Side-chain swaps in a minibinder against an ImmA/IrrE peptidase

Our target is an ImmA/IrrE family metallo-endopeptidase from Zhihengliuella, possibly one domain of it. The site consists mostly of strands and their adjoining loops.

Target sequence: MLVKEAAKLDAEQVLNTYWDGNFPVDVNGIAKKMGVEVFDSILASDISGYIVKRPGEPAEIHVATDHVPTRKRFTVAHELGHFVERTTRAGDDDFGYVEKRGGKRTLQEFYADEFAGHVLMPQKDVDKMGREGKKPFEMAKAFGVSLDAMMVRLRRLHADA

Starting minibinder, 63 residues: MSGLSEEDRKELRELRRKYIRAVRRGDLKKAKKYFNKAFEIIEKYPDFDNFIDEIASEYKRPI

Folding the sequences together gives this model.
């Protein structure tokens, strides 16, 4: 199974199980329902967030306290992607991922970005808003994401069509 | 199988203490400085992400 397909399936399963159907998607609430704790933290200037999981303890997602809400939401969704990939596919209960500018471009990072896009901007709702004639900036506002994230999402969904 | 050296662990514990103290006093500039110093230590290691909780403080705000 391709990493891209796995991220999509996993995101859809998470939404189907835990999402209340409202926009912006409450990724903090979803994480809590999955037993993952989410925190604001004071981090180094080039670190947007991290996740840490230790055996026998809840996973902890930490986001840079001084980021704007759209960035924080994306960071939480991204870290939740690491959680899902590690726990449901890899069977790993002892891991850490740090989101640093200029960091590694691994398959795990690609998965986590794909997962976050599918969770925050579900394909069915992007398609629906497109049929309703909504512009990208209107979609971004409705989803609670940056315009840049929305444009990346739209380009990736178009390439898959 | 690599792990943090004992010297680095000792220094990380000191930086963590300073970080927590800076956060409690509301000194965000010092807090970020101590986090940066600690992060520079773990960056020497190829799998440094797995050591993030050596500098991650218990001082955090749930959201």
């Amino acid at each position: 199974m391709l990493v891209k397909e796995a991220a999509k399936l996993d995101a859809e399963q998470v939404l189907n199980t835990y999402w209340d159907g409202n926009f912006p998607v409450d990724v903090n609430g979803i994480a809590k329902k999955m037993g993952v704790e989410v925190f604001d933290s004071i981090l180094a200037s080039d670190i947007s967030g991290y996740i840490v999981k230790r055996p026998g303890e809840p996973a902890e997602i930490h986001v840079a306290t001084d980021h704007v809400p759209t960035r924080k939401r994306f960071t939480v969704a991204h870290e939740l992607g690491h959680f899902v990939e590690r726990t449901t596919r890899a069977g790993d209960d002892d891991f850490g991922y740090v989101e640093k500018r200029g960091g590694k471009r691994t398959l795990q990072e690609f998965y986590a970005d794909e997962f976050a896009g599918h969770v925050l901007m579900p394909q069915k709702d992007v398609d629906k808003m497109g049929r309703e004639g909504k512009k990208p900036f209107e979609m971004a506002k409705a989803f609670g994401v940056s315009l840049d994230a929305m444009m990346v999402r739209l380009r990736r969904l178009h390439a898959d069509a | 199988m690599s792990g943090l050296s004992e010297e680095d662990r000792k220094e990380l514990r000191e930086l963590r203490r300073k970080y927590i103290r800076a956060v409690r006093r509301g000194d965000l500039k010092k807090a970020k400085k101590y986090f940066n110093k600690a992060f520079e230590i773990i960056e020497k290691y190829p799998d440094f992400d797995n050591f993030i909780d050596e500098i991650a403080s218990e001082y955090k705000r749930p959201i």

However plausible they seem, all structures and binding effects here are computed, not measured. Each mutant is compared with the parent, the best design so far. The first parent has no reliable bound pose, so we cannot say what its residues touch.

1. How does binding shift, if at all, with F35L + D49E + A56K + I63R? The prediction shifts downward. These swaps span the binder's helices 2 and 3 and its terminal strand, but no dependable pose emerges to explain why.

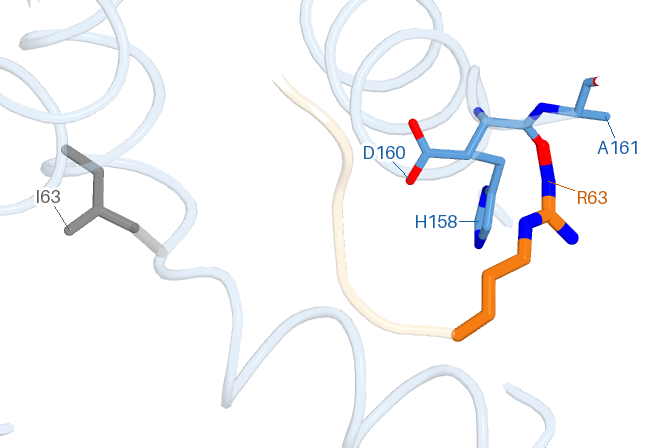
I63R near target H158, D160 and A161, with the old binder laid onto the new pose, the old side chain gray, the new orange and target residues blue. The close-ups each come from a single predicted structure, whose polar contacts are dashed; the description keeps to bonds found in a majority of the models.

2. Would N50G + I63Q, in helix 3 and the strand, bind better or worse? Worse, as modelled. Glycine may loosen the helix, though the pose remains uncertain.

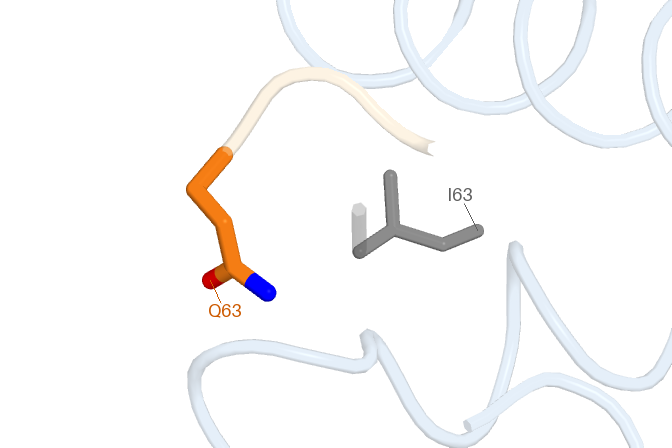
I63Q, with the old binder laid onto the new pose and no target residue near enough to draw.

3. Can we regard N36E + N50T + I63H as beneficial? No, it is predicted to be detrimental. Helix 2 gains a charge and helix 3 a branched residue, but there are no trustworthy contacts to interpret.

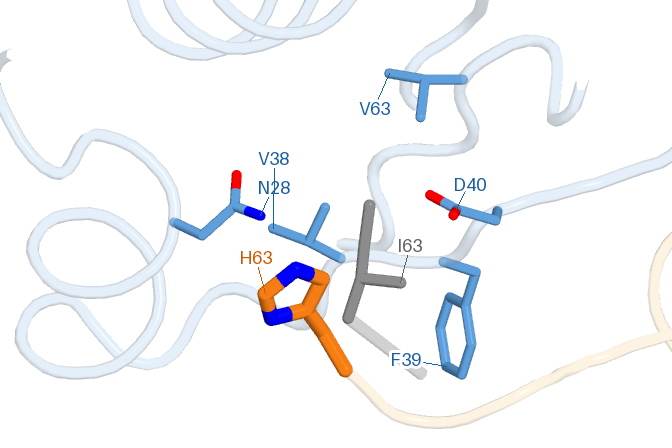
I63H beside target N28, V38, F39 and D40.

4. True or false: D49E + I52E + P62V costs some binding? True, by prediction. Charging a hydrophobic position in helix 3 may hurt, but the binder's placement is still unresolved.

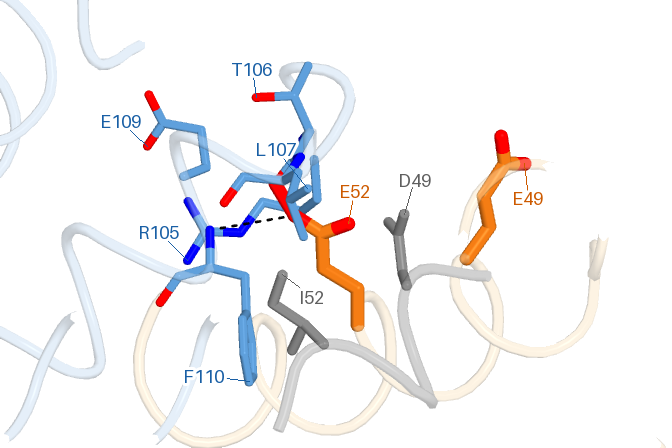
I52E and D49E near target R105, L107 and F110, with the old binder superimposed on the new pose.

5. What is the impact of R61I alone, in the strand? Computed binding strength decreases. Without a settled pose, the cause is unknown.

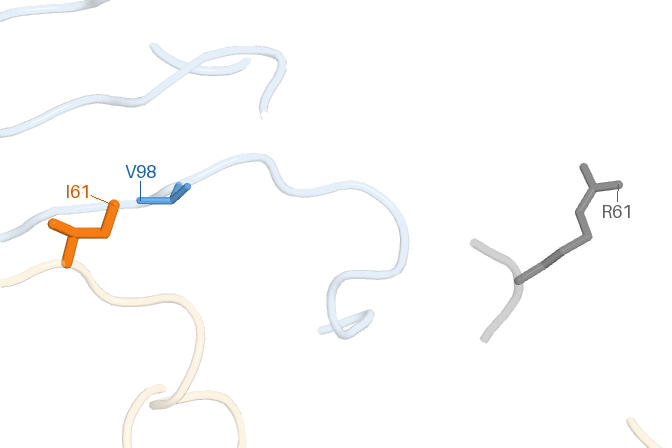
R61I near target V98, with the old binder superimposed on the new pose.

6. Does N36A + I52L + K60R compromise recognition? No, predicted recognition improves, and this becomes the parent. A credible pose appears: A36 grazes target A44, L52 rests on target V52 and V98, and loop residue R60 lies against target F39 and H62 while forming a salt bridge with E60. Packing and charge pairing may both contribute.

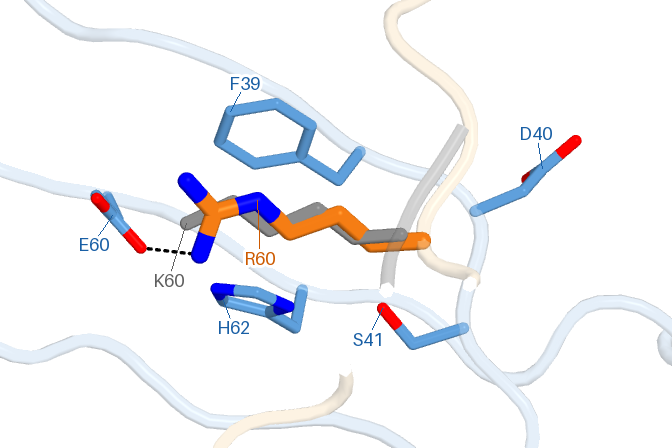
K60R beside target F39, E60 and H62.

7. Binder K32 pairs with target D66, while D49 meets target G96 and makes a backbone hydrogen bond with R54. Which way does K32W + D49L shift binding? Sharply downward in the model. The pose becomes unreliable, perhaps because bulky tryptophan replaces a salt bridge.

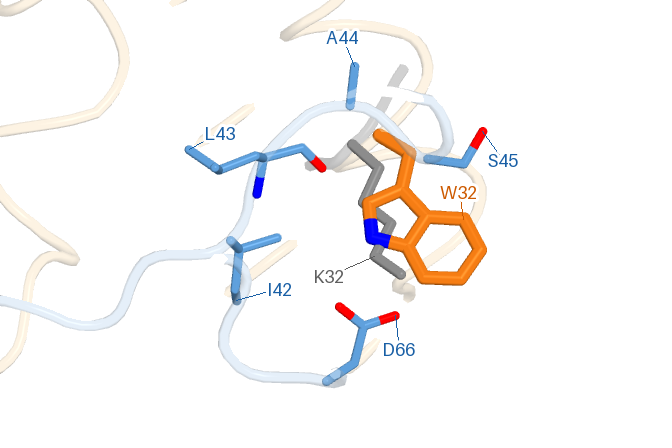
K32W beside target L43, S45 and D66.

8. Binder A36 grazes target A44, F39 covers target I47 and V98, and N50 hydrogen-bonds to target R54. Is A36N + F39L + N50S better or worse? Far worse, by prediction. No clear pose survives, and shortening two contacting side chains may be responsible.

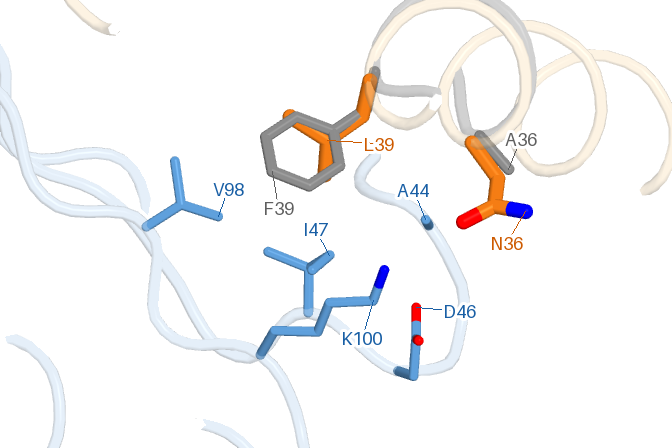
F39L and A36N near target A44, I47 and V98.

9. Binder F35 sits on target L43, A44 and I47, F39 on target I47 and V98, and A56 brushes target Y50. Is F35Y + F39I + A56T beneficial? No, modelled binding suffers. T56 gains a hydrogen bond to target Y50, but Y35 loses target I47 and I39 loses target V98. The lost packing probably outweighs the bond.

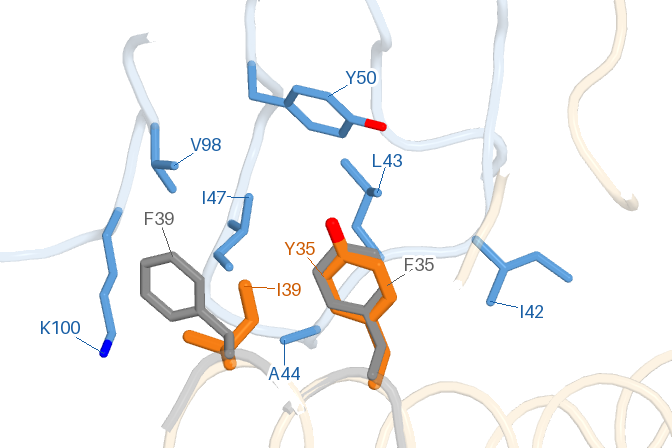
F35Y and F39I among target L43, A44, I47 and V98.

10. Binder V23 contacts target I42, D53 skims target V52 and R54, and R61 pairs backbones with target D40. Is it true that V23R + D53M + R61Q costs binding? Yes, a loss is predicted. Yet R23 and Q61 keep those contacts, M53 packs more closely, and binder R60 adds a salt bridge to target E37. The contacts do not explain the drop.

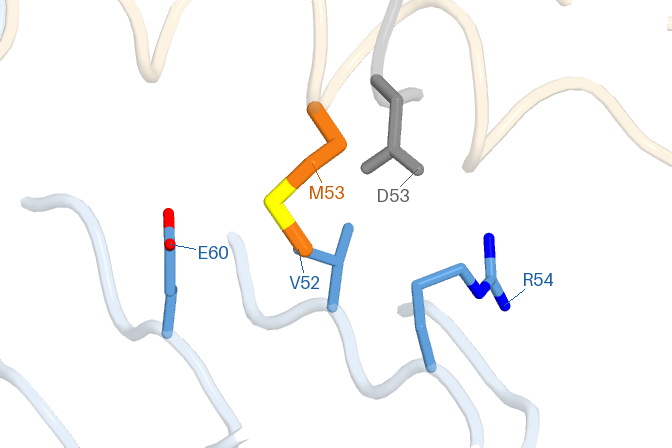
D53M beside target V52, R54 and E60.

11. Binder N50 bonds to target R54, and R60 engages target F39, H62 and E60. What does N50D + R60M do to binding strength? It falls steeply in the model, and the pose is no longer dependable. Methionine cannot form the salt bridge, a plausible cause, though N50D may contribute.

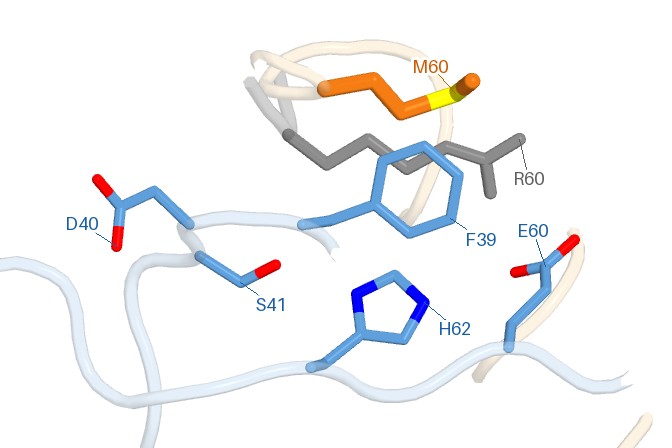
R60M beside target F39, E60 and H62.

12. Binder D53, in helix 3, only skims target V52 and R54. Does D53N compromise recognition? No, computed recognition improves, and we carry the swap forward. N53 hydrogen-bonds to target Y50, E60 and H62. An amide can donate a bond to glutamate where aspartate would be repelled, which likely explains the gain. Elsewhere, binder I63 adds a backbone hydrogen bond to target K32, and D49 approaches the similarly charged target D94.

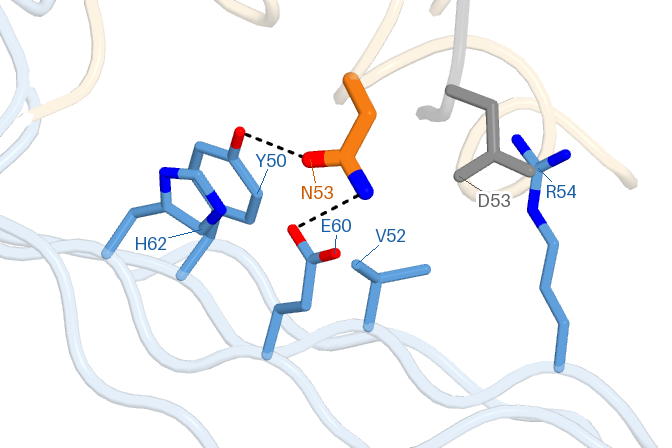
D53N among target Y50, E60 and H62.

13. Binder Y19, in helix 1, lies against target I42 and bonds to its backbone. F35 covers target L43, A44 and I47, and L52 meets target Y50 and V98. How does Y19L + F35V + L52I shift binding? Far downward, by prediction, leaving no convincing pose. Removing both rings probably strips support from the target's loop.

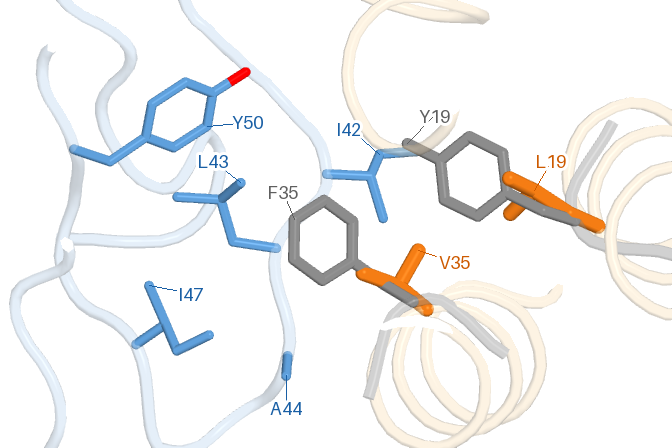
F35V and Y19L near target I42, L43, A44 and I47.

14. Binder F39, in helix 2, spans target I47 and V98. Should we expect better or worse from F39L alone? Worse; modelled binding drops. Leucine keeps only target I47, suggesting that it takes the ring's reach to bridge both.

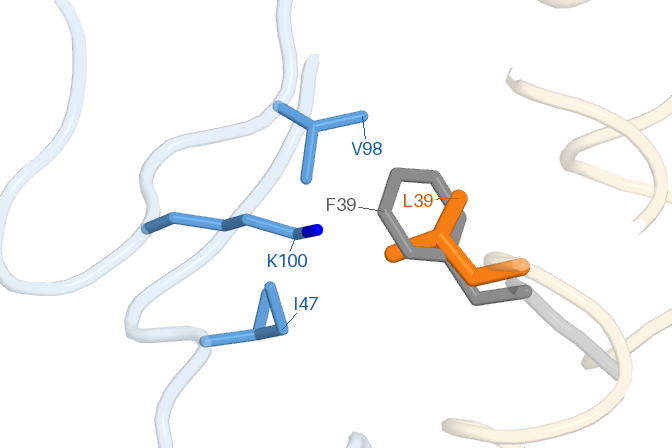
F39L beside target I47, V98 and K100.

15. Binder E43 pairs with target K100, while D49 touches target F95 and G96, bonds to the latter's backbone and sits near D94. Is E43H + D49H beneficial? Yes, by prediction, and it becomes the parent. H43 has no lasting contact, but H49 packs against target V52, D94, F95 and G96 and hydrogen-bonds to D94. Relieving repulsion may more than repay the lost salt bridge.

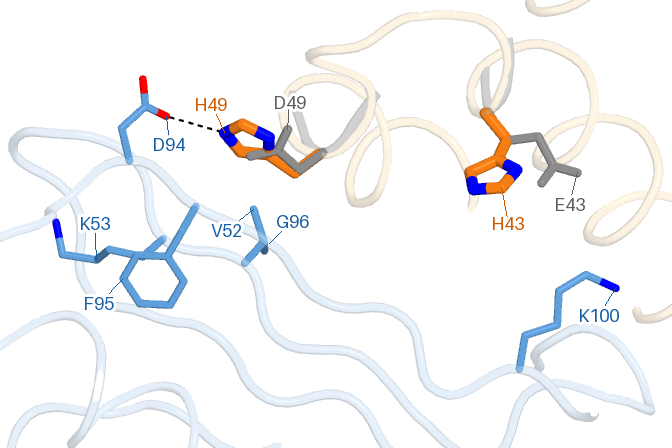
D49H and E43H near target D94, F95, G96 and K100.

16. Binder L28 contacts target I42, H49 the patch around target D94, L52 target Y50 and V98, and R60 target F39, E60 and H62. True or false: L28K + H49P + L52I + R60K costs binding? True, as computed. I52 and K60 keep their partners, but K28 hardly reaches target I42, and P49 loses target V52 and D94. Those losses are the likelier causes.

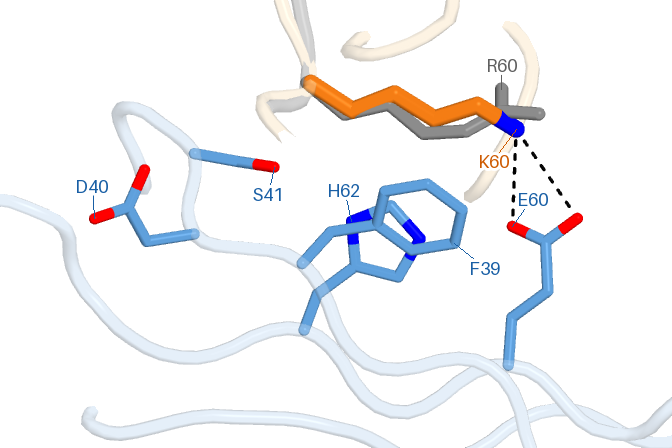
R60K beside target F39, E60 and H62.

17. Binder K32 meets target L43 and D66, and N50 brushes target R54 and D94. I63 lies along target V38, F39 and D40, pairing backbones with V38. What is the impact of K32L + N50I + I63H? Predicted binding strength decreases. L32 packs against target I42, L43 and A44, I50 against target R54, and H63 bonds to target N28 and D40. These gains may not cover the missing salt bridge to target D66.

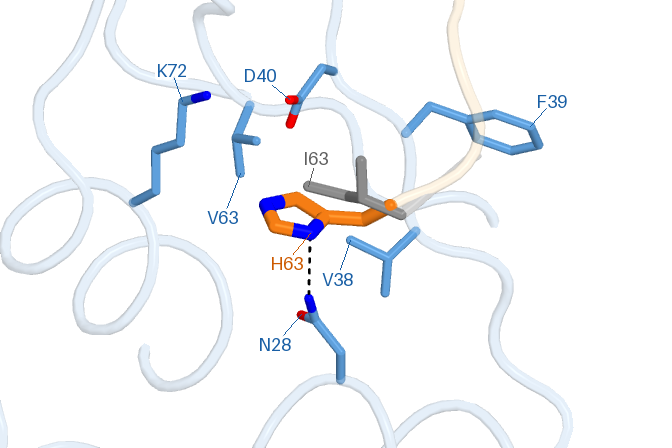
I63H among target N28, V38, F39 and D40.

18. Binder V23 contacts target I42 and I63 follows target V38 to D40, while E54 and A56 lack steady partners. Does V23A + E54D + A56V + I63Q compromise recognition? No, modelled recognition improves, giving a new parent. Q63 keeps the strand contacts and adds hydrogen bonds to target N28 and D40. V56 lightly touches the surface around target S41 and Y50, and D54 stays free. A23 mostly releases target I42, which binder A31 now meets. The added bonds may help, but no swap is isolated.

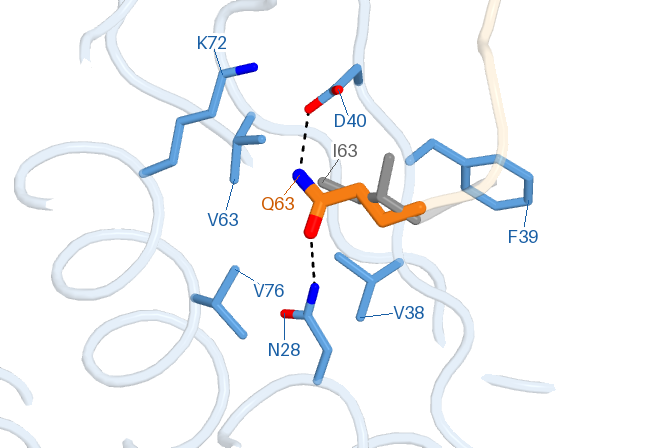
I63Q among target N28, V38, F39 and D40.

19. Binder K29 has no steady partner, H49 bonds to target D94 and packs around it, and R61 pairs backbones with target D40. How does K29E + H49L + R61I shift binding? Upward, by prediction, so the swaps stay. E29 grazes target S45, L49 keeps only target G96, and I61 preserves the backbone bond. Binder L52 and N53 gain backbone hydrogen bonds to target Y50, while F48 and L52 leave target V98 and Q63 loses its bond to target N28. Helix 3 may be settling differently, but these mixed changes give no clear explanation. Since R61I alone hurts the starting design, context probably matters.

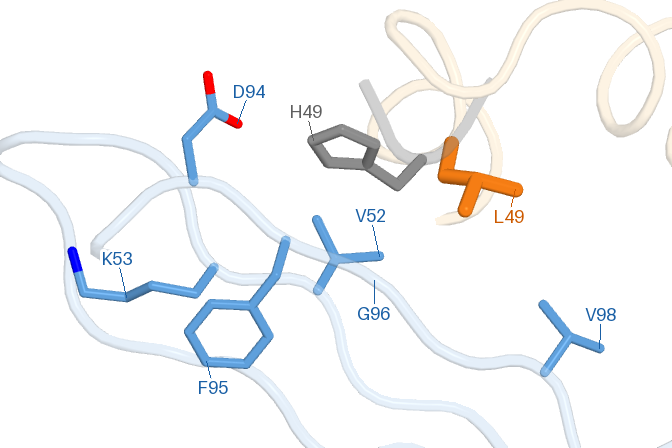
H49L near target V52, D94, F95 and G96.

Mutant 19 is the best design overall, with a well-defined modelled interface and far better predicted binding than the start. It carries V23A + K29E + N36A + E43H + D49L + I52L + D53N + E54D + A56V + K60R + R61I + I63Q.

Final sequence: MSGLSEEDRKELRELRRKYIRAARRGDLEKAKKYFAKAFEIIHKYPDFLNFLNDIVSEYRIPQ

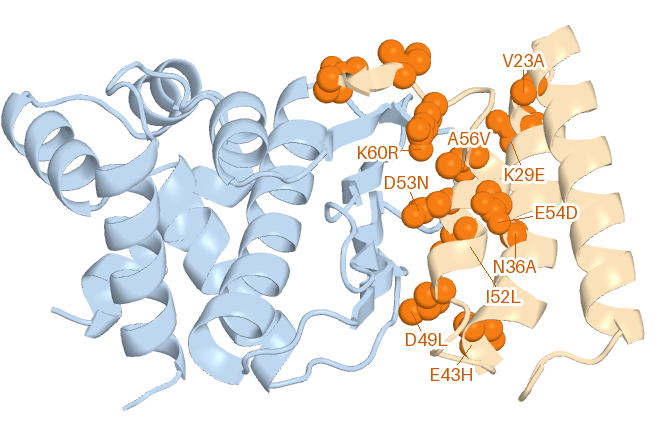
The final complex, with the target pale blue, the binder pale orange and side chains that differ from the start as orange spheres.

So what does this target want? The predictions favor aromatic rings at binder positions 19, 35 and 39, covering the target's loop from I42 to I47 and reaching its Y50 and V98. Hydrophobic binder residues L28, A31, L52 and V56 extend that packing. Binder position 53 prefers a neutral amide facing target Y50, E60 and H62, the only gain traced to a single swap. Positive side chains at binder 32 and 60 suit target D66 and E60. The terminal strand pairs backbones with target V38 and D40, and binder Q63 adds a side-chain bond.

The predictions argue against shrinking the rings, most directly at binder F39, and against an acid at binder 53. More tentatively, because those swaps come in groups, they discourage an acid at binder 49, near target D94, and removing the charge at binder 32 or 60.